# Binder optimization against a DUF4170 domain-containing protein from Acetobacteraceae

Target: MPDNSYPQLHFIWGGVFTDASFSTLEPGTEESYGPYHDAKTADRVWNEKARRNIDIANHRLFVISVPRPGGAKAG

Starting antibody Fv, VH then VL: VH: EVQLQQSGAELVKPGSSVKISCKTSGDNVDLFIINWVKQSHGKSLEWIGNIIGFDGTTRYNQKFKGKATLTVDKSSSTAYIQLNSLTSEDSAVYYCARTELPGSYPGSPFKVYWGQGTTLTVSS VL: DIVMTQSPASLSASVGDTVTITCRASEFVGISLTWYQQKQGGSPQLLVYAASILADAVPSRFSGSGSGTQFSLKINRLQPEDFGTYYCQHQYGRRRAFGGGTKLEIK

Every structure and binding outcome below is computed from a modelled interface, not measured. H: and L: mark the binder's heavy and light chains, numbered sequentially along each; residues without a prefix belong to the target.

## 1. H:I33F, H:F54T, H:L101G and L:R94Y

Predicted affinity of the binder for the target following these four mutations, with the parent sequence as reference, decreases. In CDR-H1, F33 still packs against I54 and D55, as I33 did. In CDR-H2, T54 loses F54's contact with R51. In CDR-H3, L101 covers W46, A50, R51 and I54, while G101 only grazes I54. In CDR-L3, Y94 loses R94's salt bridge to D55 and hydrogen bond to N53. Glycine's missing side chain probably contributes. The parent sequence stays.

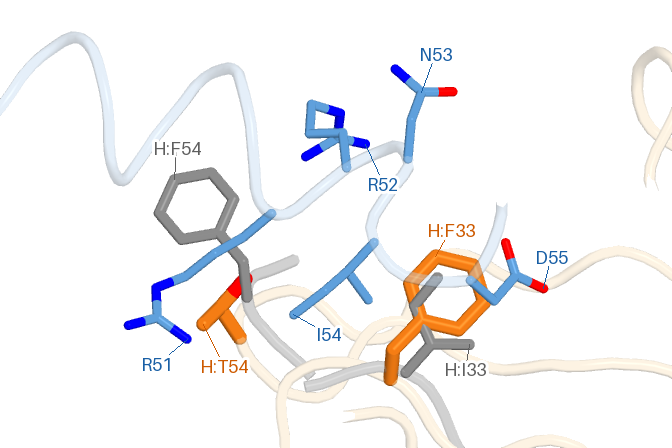
H:I33F and H:F54T near R51, I54 and D55, with the old side chains in gray, the new ones in orange and the target's residues in blue; the old binder is laid onto the new pose. Only one of the repeated predictions is pictured each time, with dashes for its possible hydrogen bonds; only those that persist from model to model count as bonds in the text.

## 2. L:I31Y, L:S32L, L:S52L and L:R94L

What this mutant does, basically, is sharply reduce predicted binding relative to the parent sequence. In CDR-L1, I31 packs on T18, D19 and N58; Y31 keeps T18 and adds a backbone hydrogen bond to E26. S32 hydrogen-bonds N58, whereas L32 packs on V16. In CDR-L2, residue 52 makes only marginal contact either way, and L94 loses R94's contacts with N53, D55 and I56. The whole pose also shifts. Leucine's inability to replace serine's hydrogen bond is a likely contributor. The parent sequence stays.

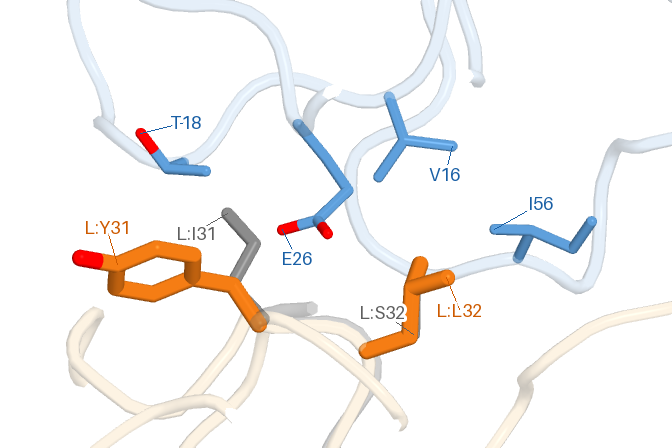
L:I31Y and L:S32L near V16, T18 and E26, with the old binder laid onto the new pose.

## 3. H:I33V, H:F54R, H:R59L and L:Y92T

Predicted binding deteriorates versus the parent sequence. V33 keeps I54 but gives up D55. R54 hydrogen-bonds N47 and still packs on R51, but sets two positive charges close together. Elsewhere in CDR-H2, L59 loses R59's salt bridge to D55. In CDR-L3, T92 loses Y92's packing and hydrogen bond at E26. The arginine pair is probably unfavorable, though the four mutations cannot be separated. The parent sequence stays.

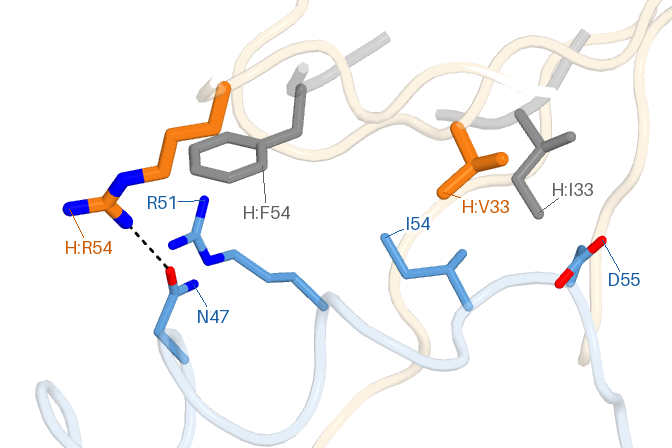
H:I33V and H:F54R near N47, R51, I54 and D55.

## 4. H:I52L and H:S104D

For this double mutant, the interface with the target is predicted to bind no differently from the parent sequence. In CDR-H2, I52 packs on I54 and D55, while L52 only skims R51, R52 and I54. In CDR-H3, D104 keeps S104's packing on W46 and V63 and its backbone pairing with V63, but brings a negative charge near D43. The preserved CDR-H3 contacts may help explain the small net effect. Neither mutation is carried forward.

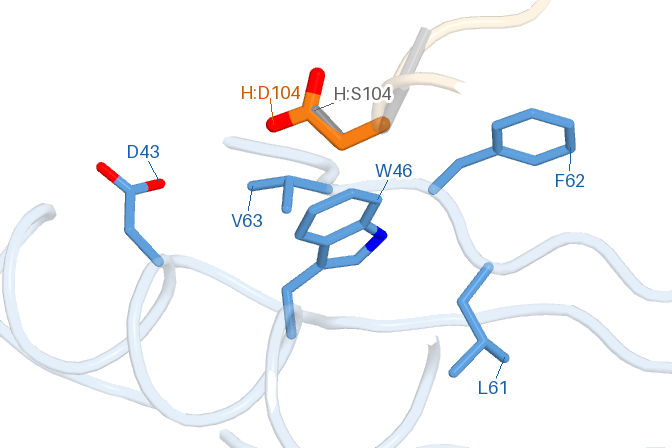
H:S104D near D43, W46 and V63.

## 5. H:I33Y, H:E100L, H:Y105W and L:S52W

Predicted affinity of the binder for the target following these mutations, with the parent sequence as reference, decreases. Y33 still packs on I54 and D55. In CDR-H3, L100 grazes I54 just as E100 does, and W105 keeps the backbone hydrogen bond to R60. In CDR-L2, W52 loses a marginal touch on A20. Elsewhere, L:Y92 loses its hydrogen bond to E26, while H:L31 gains packing on R51. These contacts do not clearly explain the loss. The parent sequence stays.

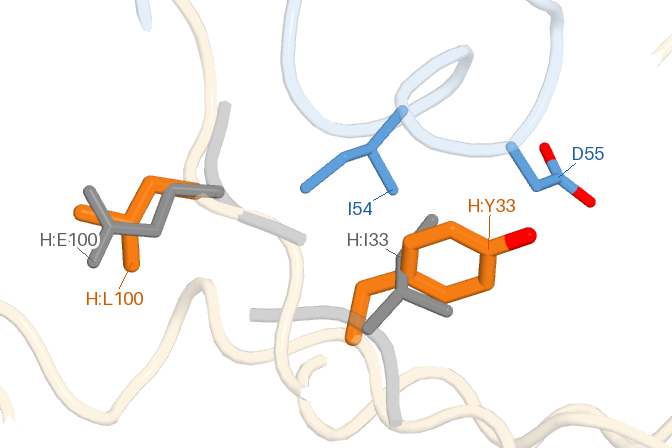
H:I33Y and H:E100L near I54 and D55.

## 6. H:N50Y and L:I31M

What this mutant does, basically, is leave predicted binding about where the parent sequence has it. In CDR-H2, N50 barely meets D55; Y50 packs on it and hydrogen-bonds it. In CDR-L1, M31 trades I31's contact with T18 for one with A20, keeping D19 and N58. H:D30 gains a salt bridge to R51, but H:R59 loses its own to D55 and L:Y92 its hydrogen bond to E26. Gains and losses may roughly cancel. Neither mutation is carried forward.

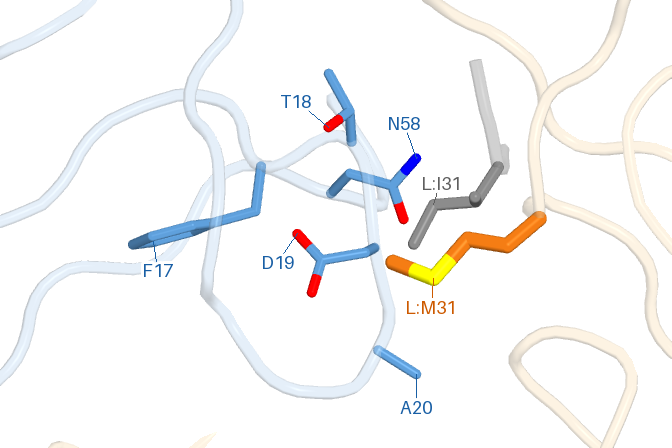
L:I31M near T18, D19, A20 and N58.

## 7. H:T99I and L:R94N

Predicted binding improves over the parent sequence. In CDR-H3, T99 has no steady target contact, whereas I99 packs on I54 and D55. In CDR-L3, N94 gives up all of R94's contacts, including the salt bridge to D55. Nearby, H:N50 gains a hydrogen bond to D55 and H:F110 packs on it. Isoleucine's hydrophobic match to I54 probably helps, but the two mutations are never tested apart. Both are carried forward.

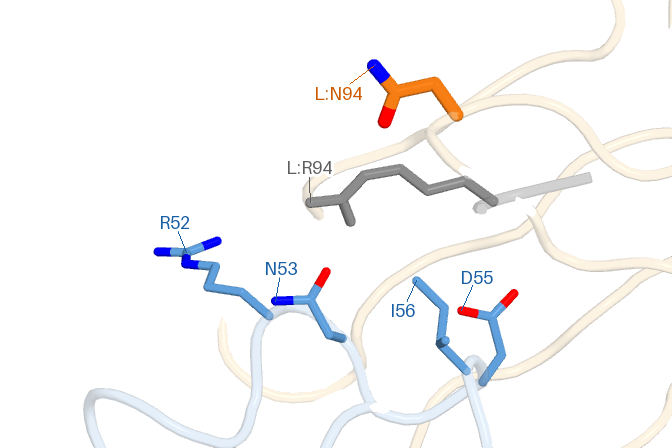
L:R94N near R52, N53, D55 and I56.

## 8. H:L31N, H:I33N, H:S104D and L:R96E

For this quadruple mutant, the interface with the target is predicted to bind better than in the parent sequence. In CDR-H1, L31 only brushes N47 and I54, while N31 hydrogen-bonds R51. N33 keeps I33's packing on I54 and adds a hydrogen bond to D55, which H:N35 now also reaches. D104 again keeps W46 and V63, despite lying near D43. In CDR-L3, E96 swaps R96's salt bridge to D55 for packing beside a like charge. Polar CDR-H1 side chains probably suit R51 and D55. All four mutations are carried forward.

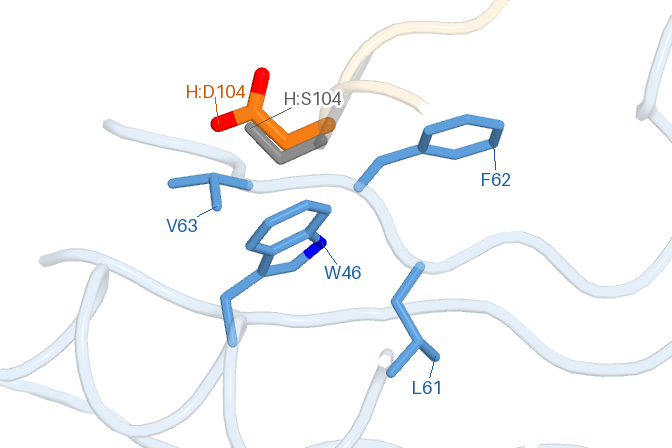
H:S104D near W46, L61, F62 and V63.

## 9. H:N35Y and L:S32L

Predicted affinity of the binder for the target following these two mutations, with the parent sequence as reference, decreases sharply. In CDR-H1, N35 hydrogen-bonds D55, but Y35 finds no steady contact, and neighboring H:N33 loses its own hydrogen bond to D55. In CDR-L1, L32 packs on V16 in place of S32's hydrogen bond to N58. H:R59 regains a salt bridge to D55. The lost polar contacts probably outweigh that gain. The parent sequence stays.

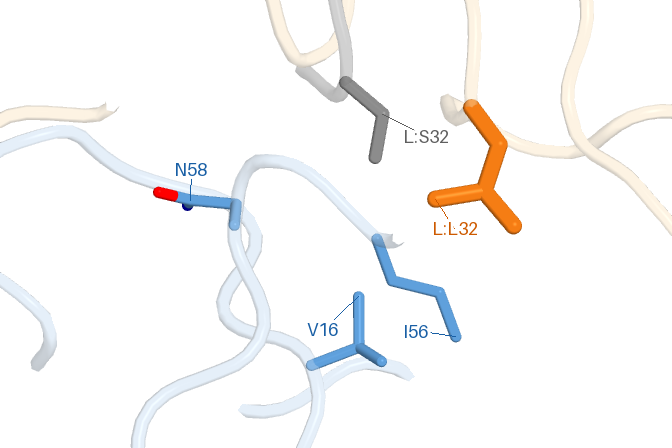
L:S32L near V16, I56 and N58.

## 10. H:L101F, L:I31T, L:S32A and L:S52G

What this mutant does, basically, is greatly reduce predicted binding relative to the parent sequence. F101 preserves L101's packing on W46, A50, R51 and I54. T31 hydrogen-bonds E26 but abandons T18, D19 and N58. A32 cannot replace S32's hydrogen bond to N58, and G52 loses a faint touch on A20. In CDR-H3, D104 loses V63 and P106 loses F62. The missing serine hydrogen bond is a plausible contributor. The parent sequence stays.

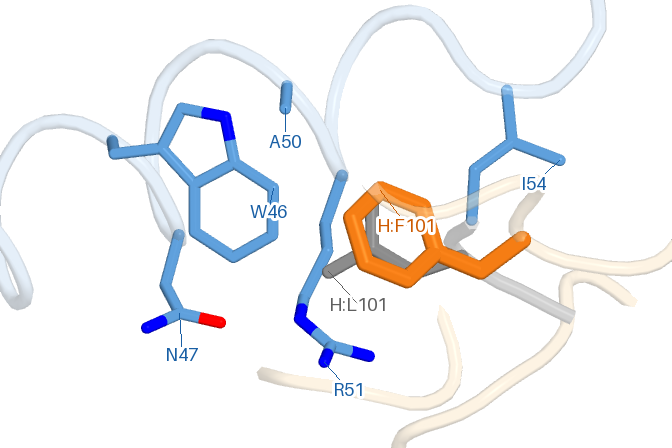
H:L101F near W46, A50, R51 and I54.

## 11. H:D30K, H:I52M, H:E100M and H:F110N

Predicted binding deteriorates severely versus the parent sequence, and the model offers no pose reliable enough to read new contacts from. Before the change, D30's backbone hydrogen-bonds R51, I52 and E100 make marginal contacts, and F110 in CDR-H3 packs on D55 and A57. Lysine at 30 probably adds unwelcome positive charge near R51. The parent sequence stays.

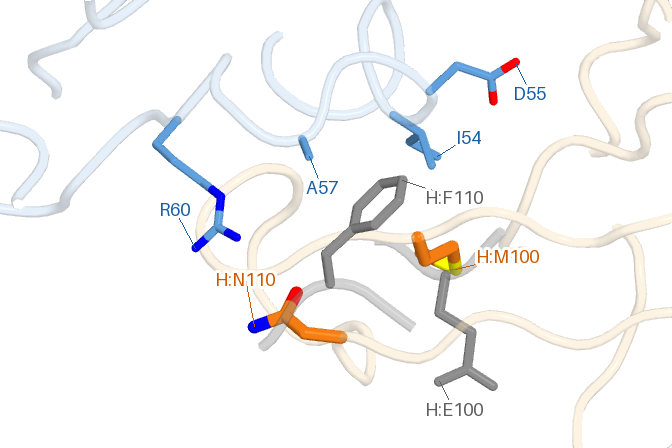
H:F110N and H:E100M near I54, D55 and A57, with the mutant laid onto the earlier design's pose.

## 12. L:I31D and L:N94M

For this double mutant, the interface with the target is predicted to bind far worse than in the parent sequence, again without a trustworthy pose. I31 packs on T18, D19 and N58; N94, now settled in the parent sequence, hydrogen-bonds N53 and packs on I56. Aspartate at 31 probably suffers from D19's like charge, while methionine lacks asparagine's polar amide. The parent sequence stays.

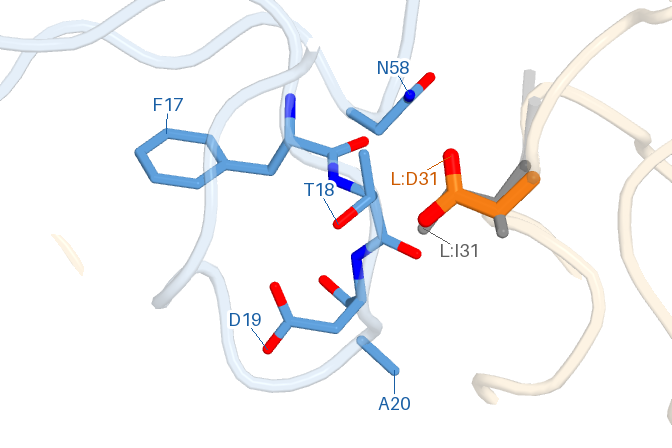
L:I31D near T18, D19 and N58, with the mutant laid onto the earlier design's pose.

## 13. H:L101H and L:I53F

Predicted affinity of the binder for the target following these two mutations, with the parent sequence as reference, decreases sharply. H101 keeps W46 and I54 but loses A50 and R51. In CDR-L2, F53 exchanges I53's contact with F22 for T18 and D19, keeping A20. H:D104 loses W46 and V63, though H:G103 gains a backbone hydrogen bond to R60. Histidine is probably too polar for leucine's largely hydrophobic site. The parent sequence stays.

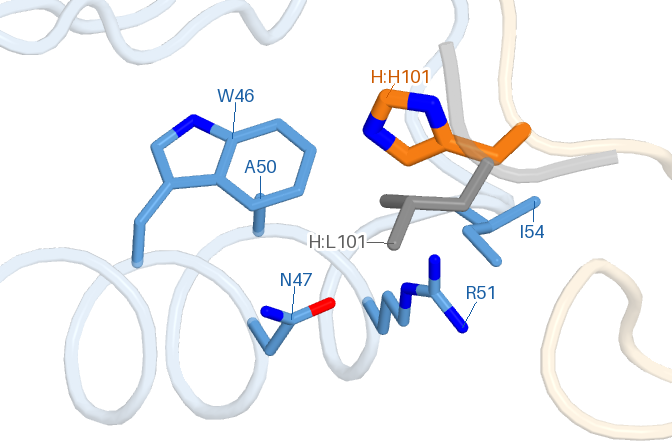
H:L101H near W46, A50, R51 and I54.

## 14. H:I52L and H:Y105L

What this mutant does, basically, is boost predicted binding over the parent sequence. In CDR-H2, I52 only grazes R51 and R52, whereas L52 packs on R51. In CDR-H3, residue 105 touches R60 and F62 lightly either way. H:N31 gains a hydrogen bond to N47, while the binder's own H:D55 loses a salt bridge to R52. The firmer packing on R51 may help, but Y105L is not separated from it. Both mutations are carried forward.

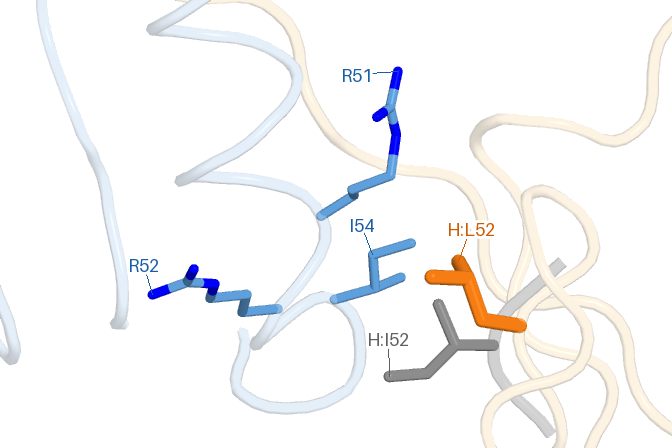
H:I52L near R51, R52 and I54.

## 15. H:N33S, H:I99S, H:P102N and L:N94S

Predicted binding deteriorates severely versus the parent sequence. S33 retains N33's packing on I54 and hydrogen bond to D55, and N102 still packs on R60. S99 hydrogen-bonds D55 but loses I99's contact with I54. S94 loses both N53 and I56. H:L52 also comes off R51. Serine's small, polar side chain is probably a poor substitute for isoleucine beside I54. The parent sequence stays.

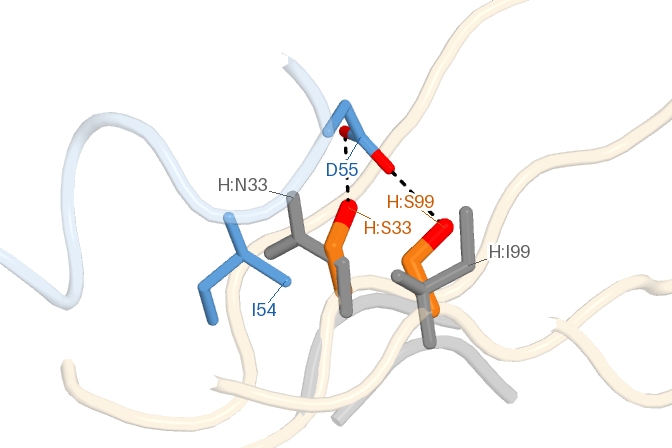
H:N33S and H:I99S near I54 and D55.

## 16. L:S52G and L:I53G

For this double mutant, the interface with the target is predicted to bind far worse than in the parent sequence. Both positions are in CDR-L2. S52 only grazes A20, but I53 packs on it; neither glycine makes steady contact. Farther away, L:N94 loses its hydrogen bond to N53 and H:N31 loses N47. Removing isoleucine's hydrophobic side chain probably matters. The parent sequence stays.

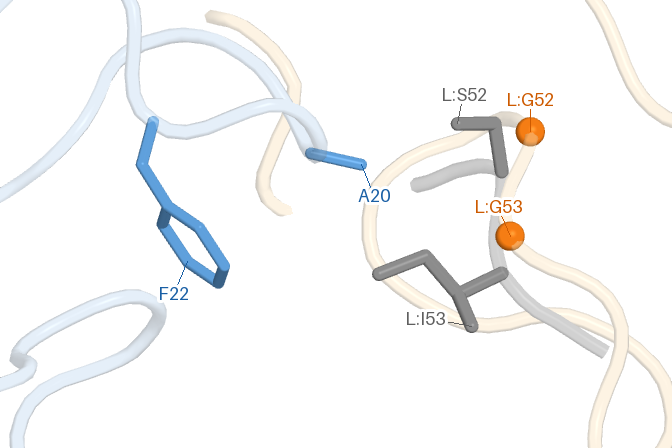
L:I53G and L:S52G near A20 and F22.

## 17. L:A50V and L:Q91L

Predicted affinity of the binder for the target following these two mutations, with the parent sequence as reference, decreases sharply. In CDR-L2, V50 packs on A57 and N58, which A50 merely grazes. In CDR-L3, L91 moves from D55 and I56 to A57, where it gains packing and backbone pairing. L:N94 loses N53, and H:L52 loses R51. Losing glutamine's polarity near D55 may contribute. The parent sequence stays.

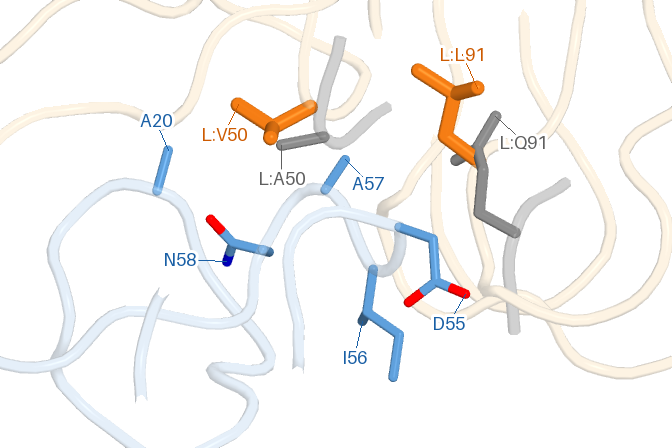
L:Q91L and L:A50V near D55, I56, A57 and N58.

## 18. H:N33S, H:F54Y, L:S32H and L:N94S

What this mutant does, basically, is greatly reduce predicted binding relative to the parent sequence. S33 keeps I54 and D55, and Y54 still packs on R51. H32 packs on V16 and I56 and hydrogen-bonds E26, but loses S32's link to N58. S94 again loses N53 and I56. H:N31 and H:L52 lose contacts as well. Serine may be too short to replace asparagine at L:94. The parent sequence stays.

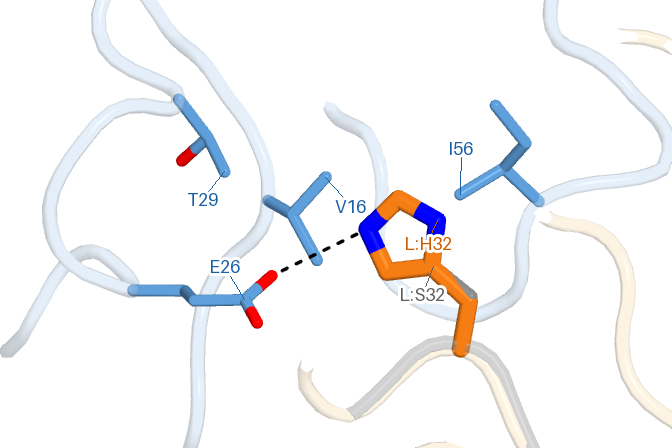
L:S32H near V16, E26 and I56, with the old binder laid onto the new pose.

## The final design

The best design overall is the H:I52L and H:Y105L mutant, which also carries H:L31N, H:I33N, H:T99I, H:S104D, L:R94N and L:R96E. It is predicted to bind far better than the starting antibody.

Final antibody Fv, VH then VL: VH: EVQLQQSGAELVKPGSSVKISCKTSGDNVDNFNINWVKQSHGKSLEWIGNILGFDGTTRYNQKFKGKATLTVDKSSSTAYIQLNSLTSEDSAVYYCARIELPGDLPGSPFKVYWGQGTTLTVSS VL: DIVMTQSPASLSASVGDTVTITCRASEFVGISLTWYQQKQGGSPQLLVYAASILADAVPSRFSGSGSGTQFSLKINRLQPEDFGTYYCQHQYGNREAFGGGTKLEIK

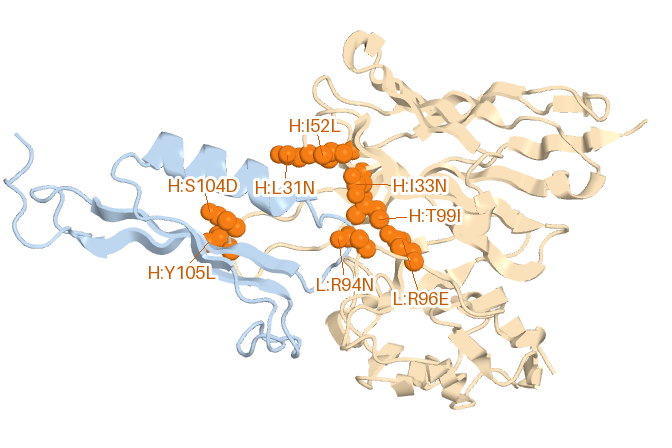
The whole final complex, with the target in pale blue, the binder in pale orange and the side chains that differ from the start as orange spheres.

## What this target wants from a binder

The predictions favor a heavy chain that combines hydrophobic packing with polar contacts. H:L101 fills a site lined by W46, A50, R51 and I54; glycine, phenylalanine and histidine there all appear in weaker mutants. H:I99 adds hydrophobic contact at I54. Asparagines at H:31, H:33 and H:35 suit N47, R51 and D55, while H:F54 and H:L52 cover R51. Added positive charge near R51 is best avoided.

On the light chain, the predictions favor a small hydroxyl side chain at L:S32, facing N58; leucine, alanine and histidine all accompany large losses. L:N94 suits N53 and I56, L:Q91 suits D55 and I56, and hydrophobic residues fit at L:31 and L:53.

Like charges are not always costly: H:D104 and L:E96 both sit in the best design. Since every mutant combines mutations, these preferences remain inferences, not isolated effects.